The target was human Cofilin-1.

Target sequence: ASGVAVSDGVIKVFNDMKVRKSSTPEEVKKRKKAVLFCLSEDKKNIILEEGKEILVGDVGQTVDDPYATFVKMLPDKDCRYALYDATYETKESKKEDLVFIFWAPESAPLKSKMIYASSKDAIKKKLTGIKHELQANCYEEVKDRCTLAEKLGGSAVISLEGKPL

Starting minibinder sequence: SSPEERAEIAELKEILEDVLANMDKLLTEGDAEIKRSVARARRYLAQGPSAEELKRIMEINMRIMLELQKKRN

Folding the sequences together gives this model.
Amino acid sequence: ASGVAVSDGVIKVFNDMKVRKSSTPEEVKKRKKAVLFCLSEDKKNIILEEGKEILVGDVGQTVDDPYATFVKMLPDKDCRYALYDATYETKESKKEDLVFIFWAPESAPLKSKMIYASSKDAIKKKLTGIKHELQANCYEEVKDRCTLAEKLGGSAVISLEGKPL
Amino acid sequence: SSPEERAEIAELKEILEDVLANMDKLLTEGDAEIKRSVARARRYLAQGPSAEELKRIMEINMRIMLELQKKRN
């Protein structure tokens, strides 16, 4: 049986990213734009990966292209889950939605791929209200903005993070 | 076999059984080939496979699992 639990830290970060309670410009700048989750060392918990984040306030300051920066955070030899707060446009409006990302690269260890794959649904149940999921198995897939745009709204999406598709 | 080898086999079996259970939840009437792969994996599990045999079975079913999950998105 899958005994992998979701740490309280993951749930808290998700709720902070989803709820949008912060209303001052300073509070918005501290909101997470992207985070990674990984297995704990004992493989019993999914935990927030320390030092792997992008803040909203970083965008346009130290981070020019937040999606490209996010993709570079993904390790080539292990799996991750991630949350990415995508800003995108359709012909009718600008939109912002959280995307759950399952990163399972070919070079990840077999045990890691299987544990992450079998734990995914249980973790998503804790992330109540997530509307979009992207699964990627190689950098070519996840680097292609059209891949993410397809999950957000298909052909209706005309730009991602301010850059035309 | 050493206690370390037995512990590894037990861990690998548990991981594989979890994947197979998740694959069962994703299957539809049209997945006859995948159903056969799951059934084959379970027969091999019942036969007391070596760690090497388990890893081969795990590779096959992990690829199938990832493909199923991707198609369901």

All structures and outcomes here come from computational predictions, and none from measurement.

Round 1 applied I15L/K55E to the starting design, which served as the first reference. The binder's Ile15, in helix 1, lay against the target's Lys111, Met114 and Ile115, while Lys55, in helix 3, only grazed target Leu110. The result was a slight predicted loss, and neither replacement was kept. Leu15 met the same partners and Glu55 stayed marginal, but the binder's Asn22 and Glu59 lost their packing, perhaps through a small shift in fit.

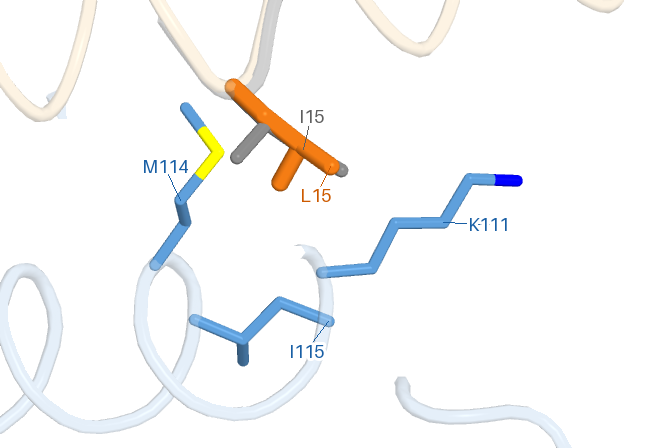
I15L is shown with target Lys111, Met114 and Ile115, with the old side chain gray, the new one orange and the target's residues blue. Throughout, dashed lines are the polar contacts of just the one model drawn; the text goes by what most predictions agree on, which may be fewer bonds.

Round 2 tried L12Y/M65V, where the binder's Leu12 had rested on target Lys111 and Met65 on target Ala117. A predicted loss followed. Tyr12 found no stable partner, Val65 scarcely reached Ala117, and the binder's Ile15 and Leu16 gave up some hydrophobic contact. Valine may have been too short, although either replacement could have been responsible.

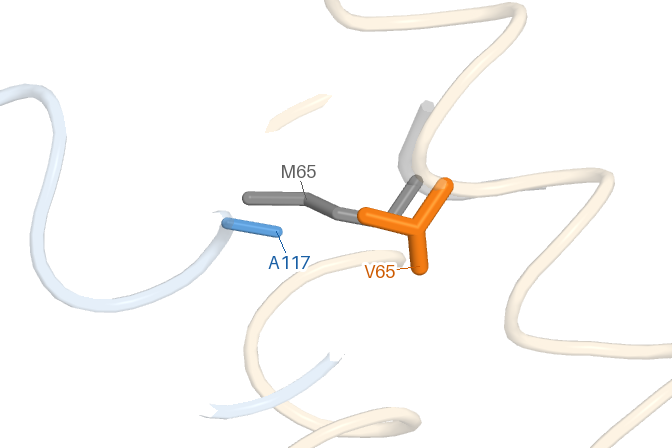
M65V is shown beside target Ala117.

In round 3, I15F/D18S changed the binder's Ile15, seated on target Lys111, Met114 and Ile115, and Asp18, which touched target Ala1. The predicted loss was large. Phe15 kept the same neighbors and Ser18 only brushed target Met114 and Ser118, while the binder's Leu12, Leu16 and Asn22 lost packing. The bulky ring may have pushed helix 1 outward, but the missing aspartate could also have mattered.

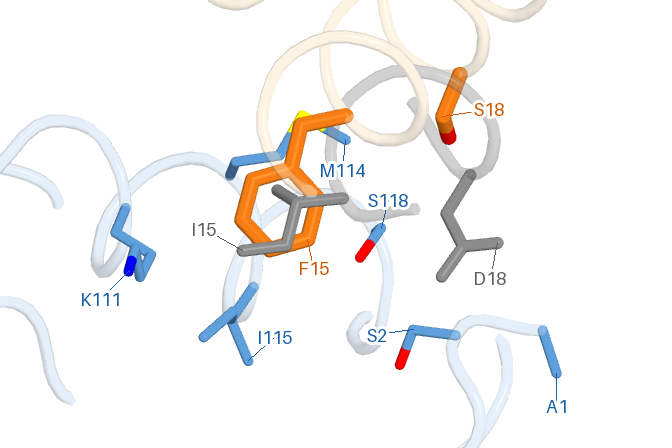
I15F/D18S is shown with target Ala1, Lys111, Met114, Ile115 and Ser118.

Round 4 introduced E59R/N73Q. The binder's Glu59 had leaned on target Leu110, and its terminal Asn73 on target Glu133. This pair gave a predicted gain and became the reference. Arg59 stayed on Leu110, whereas Gln73 kept Glu133, reached target Lys151 and hydrogen-bonded to the backbone of target Gln135. Glutamine's extra reach toward this strand is a plausible explanation, though neither replacement was tested alone.

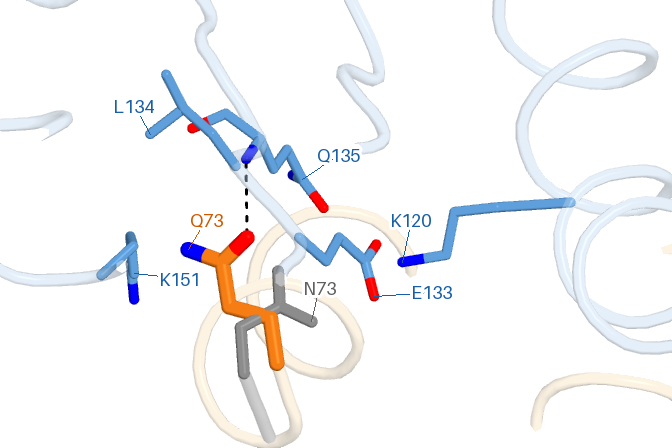
N73Q is shown with target Glu133, Gln135 and Lys151.

Round 5 tested D18N/K70Q. The binder's Asp18 had touched target Ala1, and Lys70 had engaged the target by lying along Gln135, hydrogen-bonding to Asn137 and forming a salt bridge with Glu141. The pair produced a predicted loss. Asn18 hydrogen-bonded to target Ser2, and Gln70 to Gln135 and Glu141, but the salt bridge was gone. Neutral amides may have been poor substitutes for one or both charges.

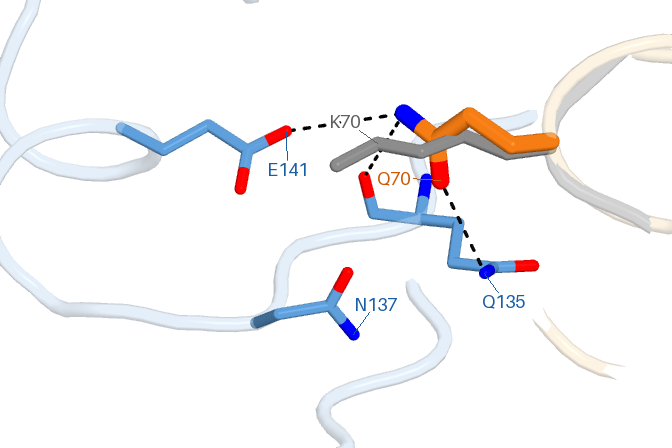
K70Q is shown with target Gln135, Asn137 and Glu141.

E11D/M62F made up round 6. The binder's Glu11 had formed a salt bridge with target Lys111, and Met62 had nestled among target Leu110, Lys113, Met114 and Ala117. A large predicted loss resulted. Both new residues retained those partners, but the binder's Leu12, Asp18 and Met58 lost contacts. A rigid ring in place of flexible methionine may have wedged the helices away from the target, and the shorter acid may have contributed.

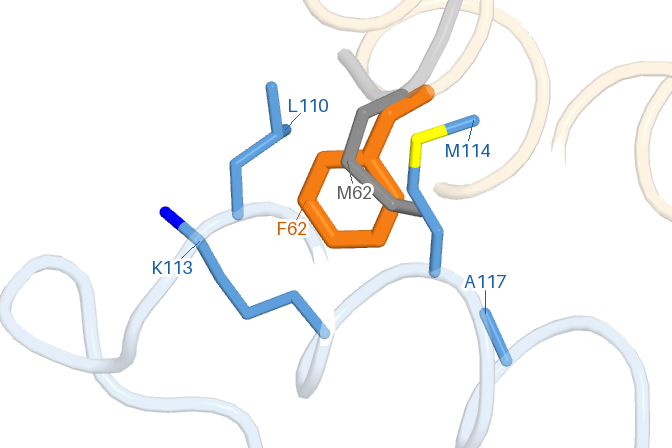
M62F is shown among target Leu110, Lys113, Met114 and Ala117.

Round 7 made the single replacement K70R, at the binder lysine that met target Gln135, Asn137 and Glu141. The prediction was essentially unchanged, so the reference stood. Arg70 preserved the hydrogen bond to Asn137 and the salt bridge to Glu141, suggesting that either long, positive side chain could serve.

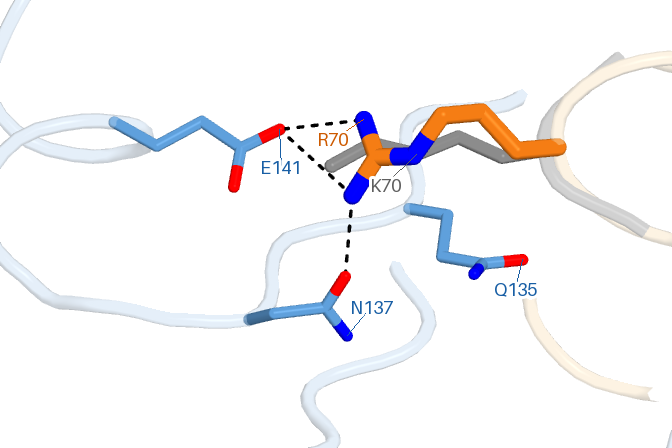
K70R is shown with target Gln135, Asn137 and Glu141.

In round 8, D18R/M65L altered the binder's Asp18, next to target Ala1, and Met65, on target Ala117. It came out as a predicted loss. Arg18 hydrogen-bonded to the backbone of target Ser2, and Leu65 still met Ala117. Elsewhere, binder Lys25 and Arg72 came close to target Lys125 and Lys120, respectively, so repulsion between positive charges may have played a part.

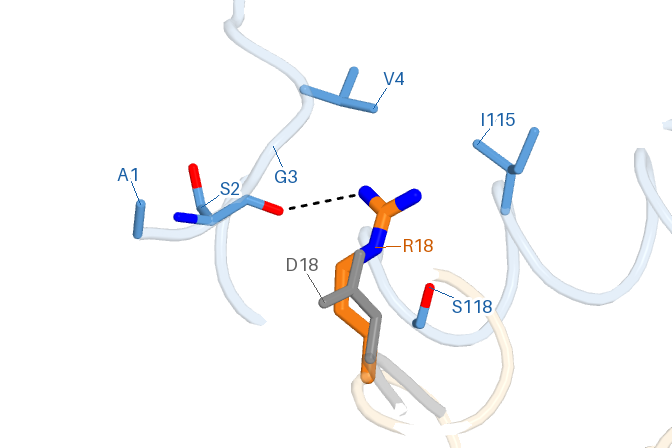
D18R is shown with target Ala1, Ser2, Gly3 and Val4.

Round 9 combined I15W/L66F. The binder's Ile15 had covered target Lys111, Met114 and Ile115, while Leu66 had touched target Phe102 and hydrogen-bonded through its backbone to target Gln135. The outcome was a large predicted loss. Trp15 kept its partners, and Phe66 spread onto target Ala104, Lys113 and Ala117 but lost the hydrogen bond. Binder Val19 also left Met114, suggesting that the rings made room for themselves at their neighbors' expense.

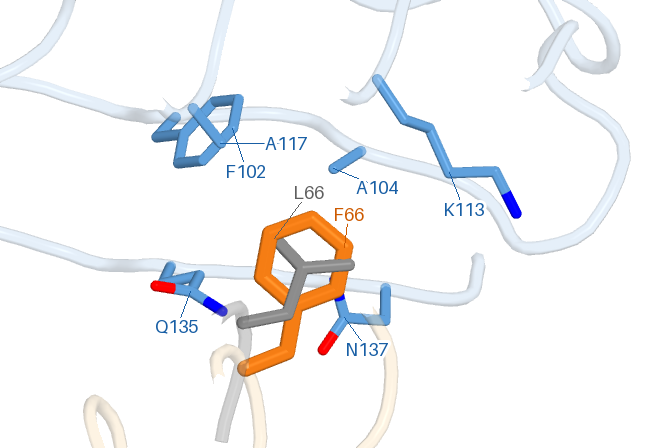
L66F is shown with target Phe102, Ala104, Lys113, Ala117 and Gln135.

Round 10 took D18R alone, removing the binder aspartate beside target Ala1. It brought a predicted loss. Arg18 lay against target Ser2 and hydrogen-bonded to its backbone, which evidently did not compensate. A small acid may better suit the positive amino end of the target chain, an inference consistent with the serine and asparagine variants.

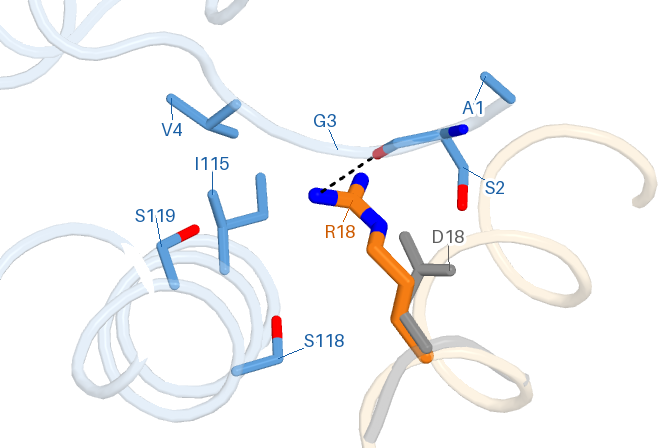
D18R is shown with target Ala1, Ser2, Ile115 and Ser118.

Round 11 brought in M62L/K70R. The binder's Met62 had contacted target Leu110, Lys113, Met114 and Ala117, and Lys70 had met target Gln135, Asn137 and Glu141. A predicted gain made this the new reference. Leu62 touched only Lys113 and Met114, while Arg70 held Asn137 and Glu141 and added a hydrogen bond to the Gln135 backbone. Since K70R alone had been neutral, the gain pointed to M62L, at least alongside Arg70. Compact leucine probably fitted the target helix more comfortably.

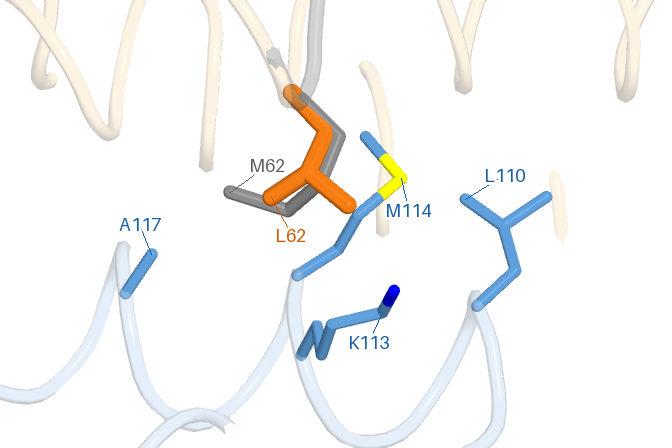
M62L is shown among target Leu110, Lys113, Met114 and Ala117.

Round 12 paired I15L/D18R. The binder's Ile15 had spanned target Lys111, Met114 and Ile115, and Asp18 by now both touched target Ala1 and hydrogen-bonded to its backbone. The variant showed a predicted loss. Leu15 no longer reached Met114, and Arg18 moved to target Ser2. D18R had been unfavorable by itself, so leucine's share remained uncertain.

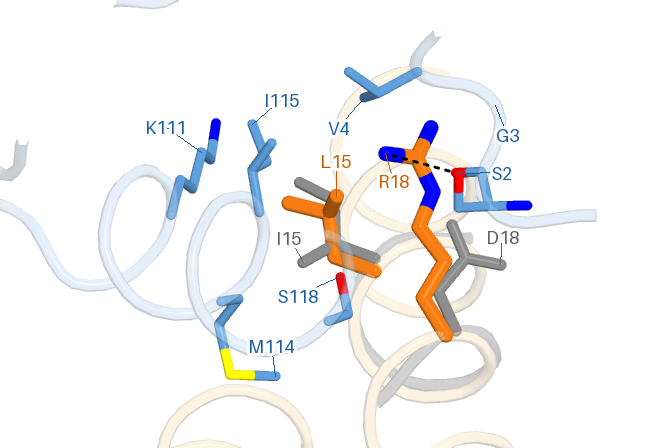
I15L/D18R is shown with target Ser2, Lys111, Met114 and Ile115.

In round 13, M58A/L62V shortened the binder's Met58, which lay on target Leu110 and Met114, and Leu62, on target Lys113 and Met114. The prediction stayed about level, and the reference was retained. Both smaller residues kept their partners. Binder Glu11 gained a salt bridge to target Lys43 as Arg70 lost its bond to target Asn137, so changes elsewhere may have balanced out.

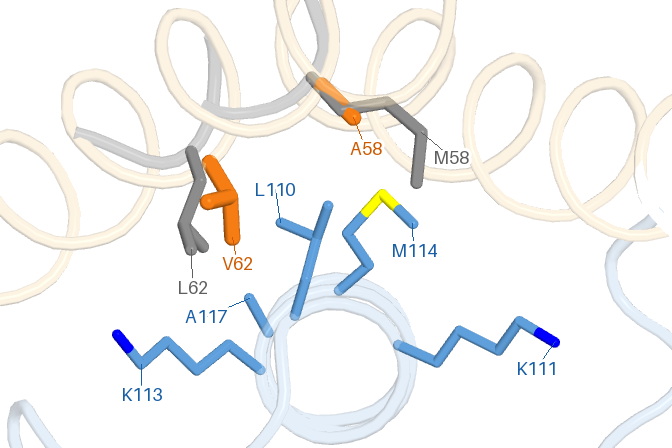
M58A/L62V is shown with target Leu110, Lys113 and Met114.

Round 14 examined L12Y/L66E. The binder's Leu12 had touched target Lys111, and Leu66 had contacted target Phe102 and, through its backbone, Gln135. This led to a predicted loss. Tyr12 stayed on Lys111, but Glu66 left Phe102 and only skimmed target Lys113, Gln135 and Asn137. A carboxylate probably suited that hydrophobic spot poorly, although an effect of the tyrosine could not be excluded.

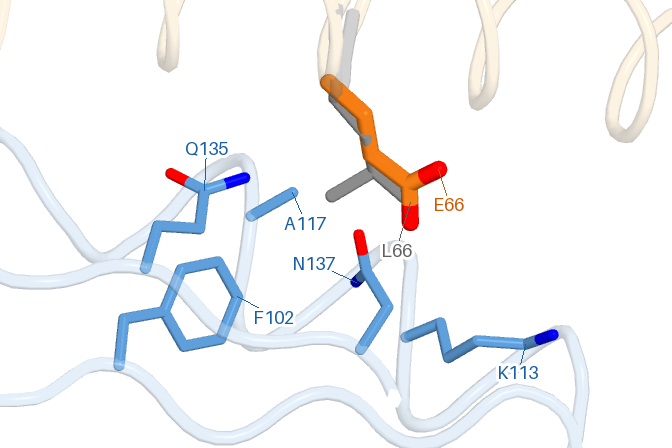
L66E is shown with target Phe102, Lys113, Gln135 and Asn137.

L62W/Q69M came in round 15. The binder's Leu62 had sat on target Lys113 and Met114, while Gln69 had touched target Ala117 and Lys120 and hydrogen-bonded to the Ala117 backbone. The prediction was a loss. Trp62 added target Leu110 and Ala117, and Met69 reached target Phe102 but gave up the hydrogen bond. Binder Lys55 and Met58 lost Leu110, and Leu66 lost Phe102. Crowding and the missing polar bond were both plausible causes.

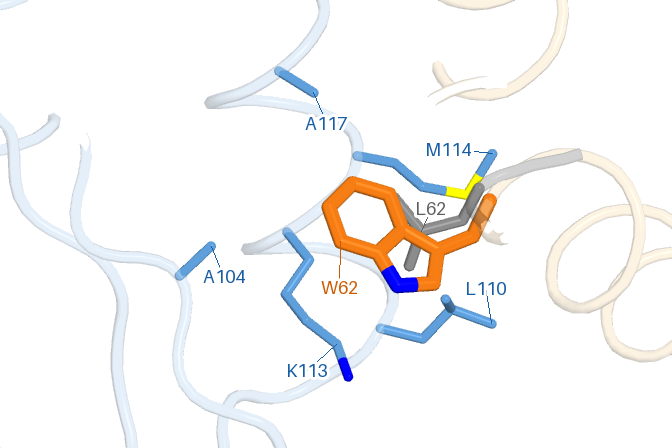
L62W is shown among target Leu110, Lys113, Met114 and Ala117.

Round 16 used V19L alone, at a binder valine that touched target Met114. It yielded a slight predicted gain and was carried into the reference. Leu19 kept Met114 and hydrogen-bonded through its backbone to target Ser118, while binder Glu11 settled against target Lys111. The longer aliphatic side chain may have seated helix 1 a little better.

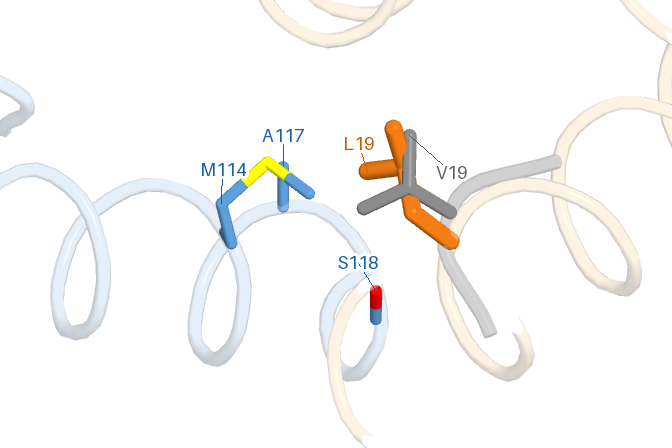
V19L is shown with target Met114, Ala117 and Ser118.

Round 17 tried N22A/Y44A. The binder's Asn22 had touched target Ser118 and hydrogen-bonded to its backbone, whereas Tyr44, in helix 2, had no consistent contact with the target. With a slight predicted gain, the pair entered the reference. Ala22 still met Ser118, Ala44 remained off the interface, and binder Leu19 traded its hydrogen bond to Ser118 for packing. Alanine's small size and preference for helices may have helped, but the contacts did not clearly explain the result.

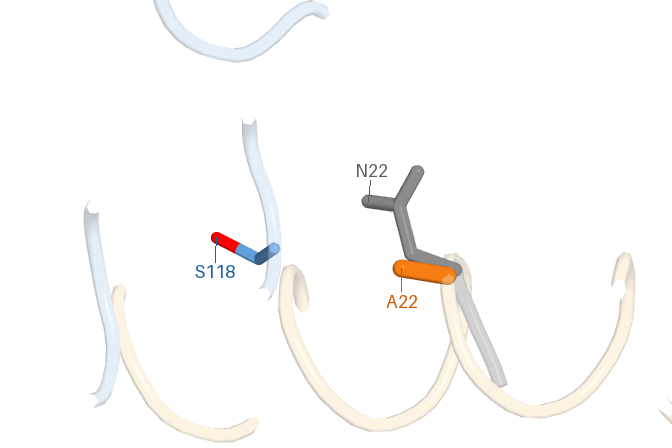
N22A is shown beside target Ser118.

The best design overall carried V19L/N22A/Y44A/E59R/M62L/K70R/N73Q. It showed a large predicted gain over the start, and its interface was modelled with confidence.

Final sequence: SSPEERAEIAELKEILEDLLAAMDKLLTEGDAEIKRSVARARRALAQGPSAEELKRIMRINLRIMLELQRKRQ

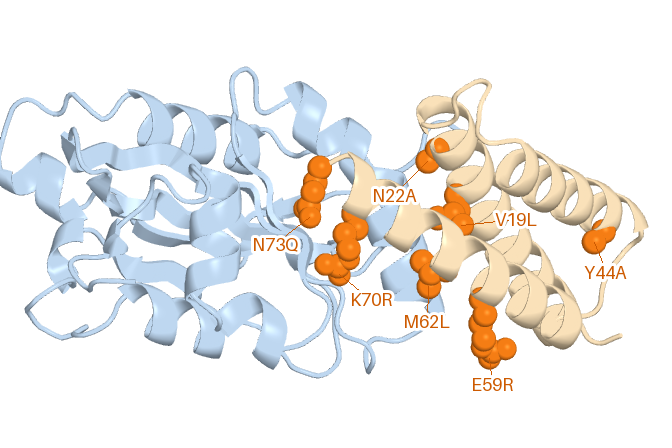
The whole final complex is shown with the target pale blue, the binder pale orange and the side chains that differ from the start as orange spheres.

The predictions favored a binder that laid moderately sized aliphatic side chains along the target helix from Leu110 to Ser118. Binder Leu12, Ile15, Leu16, Leu19 and Ala22 supplied these from helix 1, and Met58, Leu62 and Met65 from helix 3, with Leu66 covering target Phe102. Smaller residues were tolerated together at binder positions 58 and 62.

Around that core, the favored binder had Glu11 facing target Lys43 and Lys111, aspartate at position 18, and Gln69 bonded to the backbone of target Ala117. It placed lysine or arginine at position 70 for target Asn137 and Glu141, and Gln73, adopted together with Arg59, against the backbone of target Gln135. The predictions argued against arginine at binder position 18 and, on the evidence of paired replacements only, against aromatic rings at 12, 15, 62 or 66, an acid at 66, and removal of the amide at 69 or the positive charge at 70.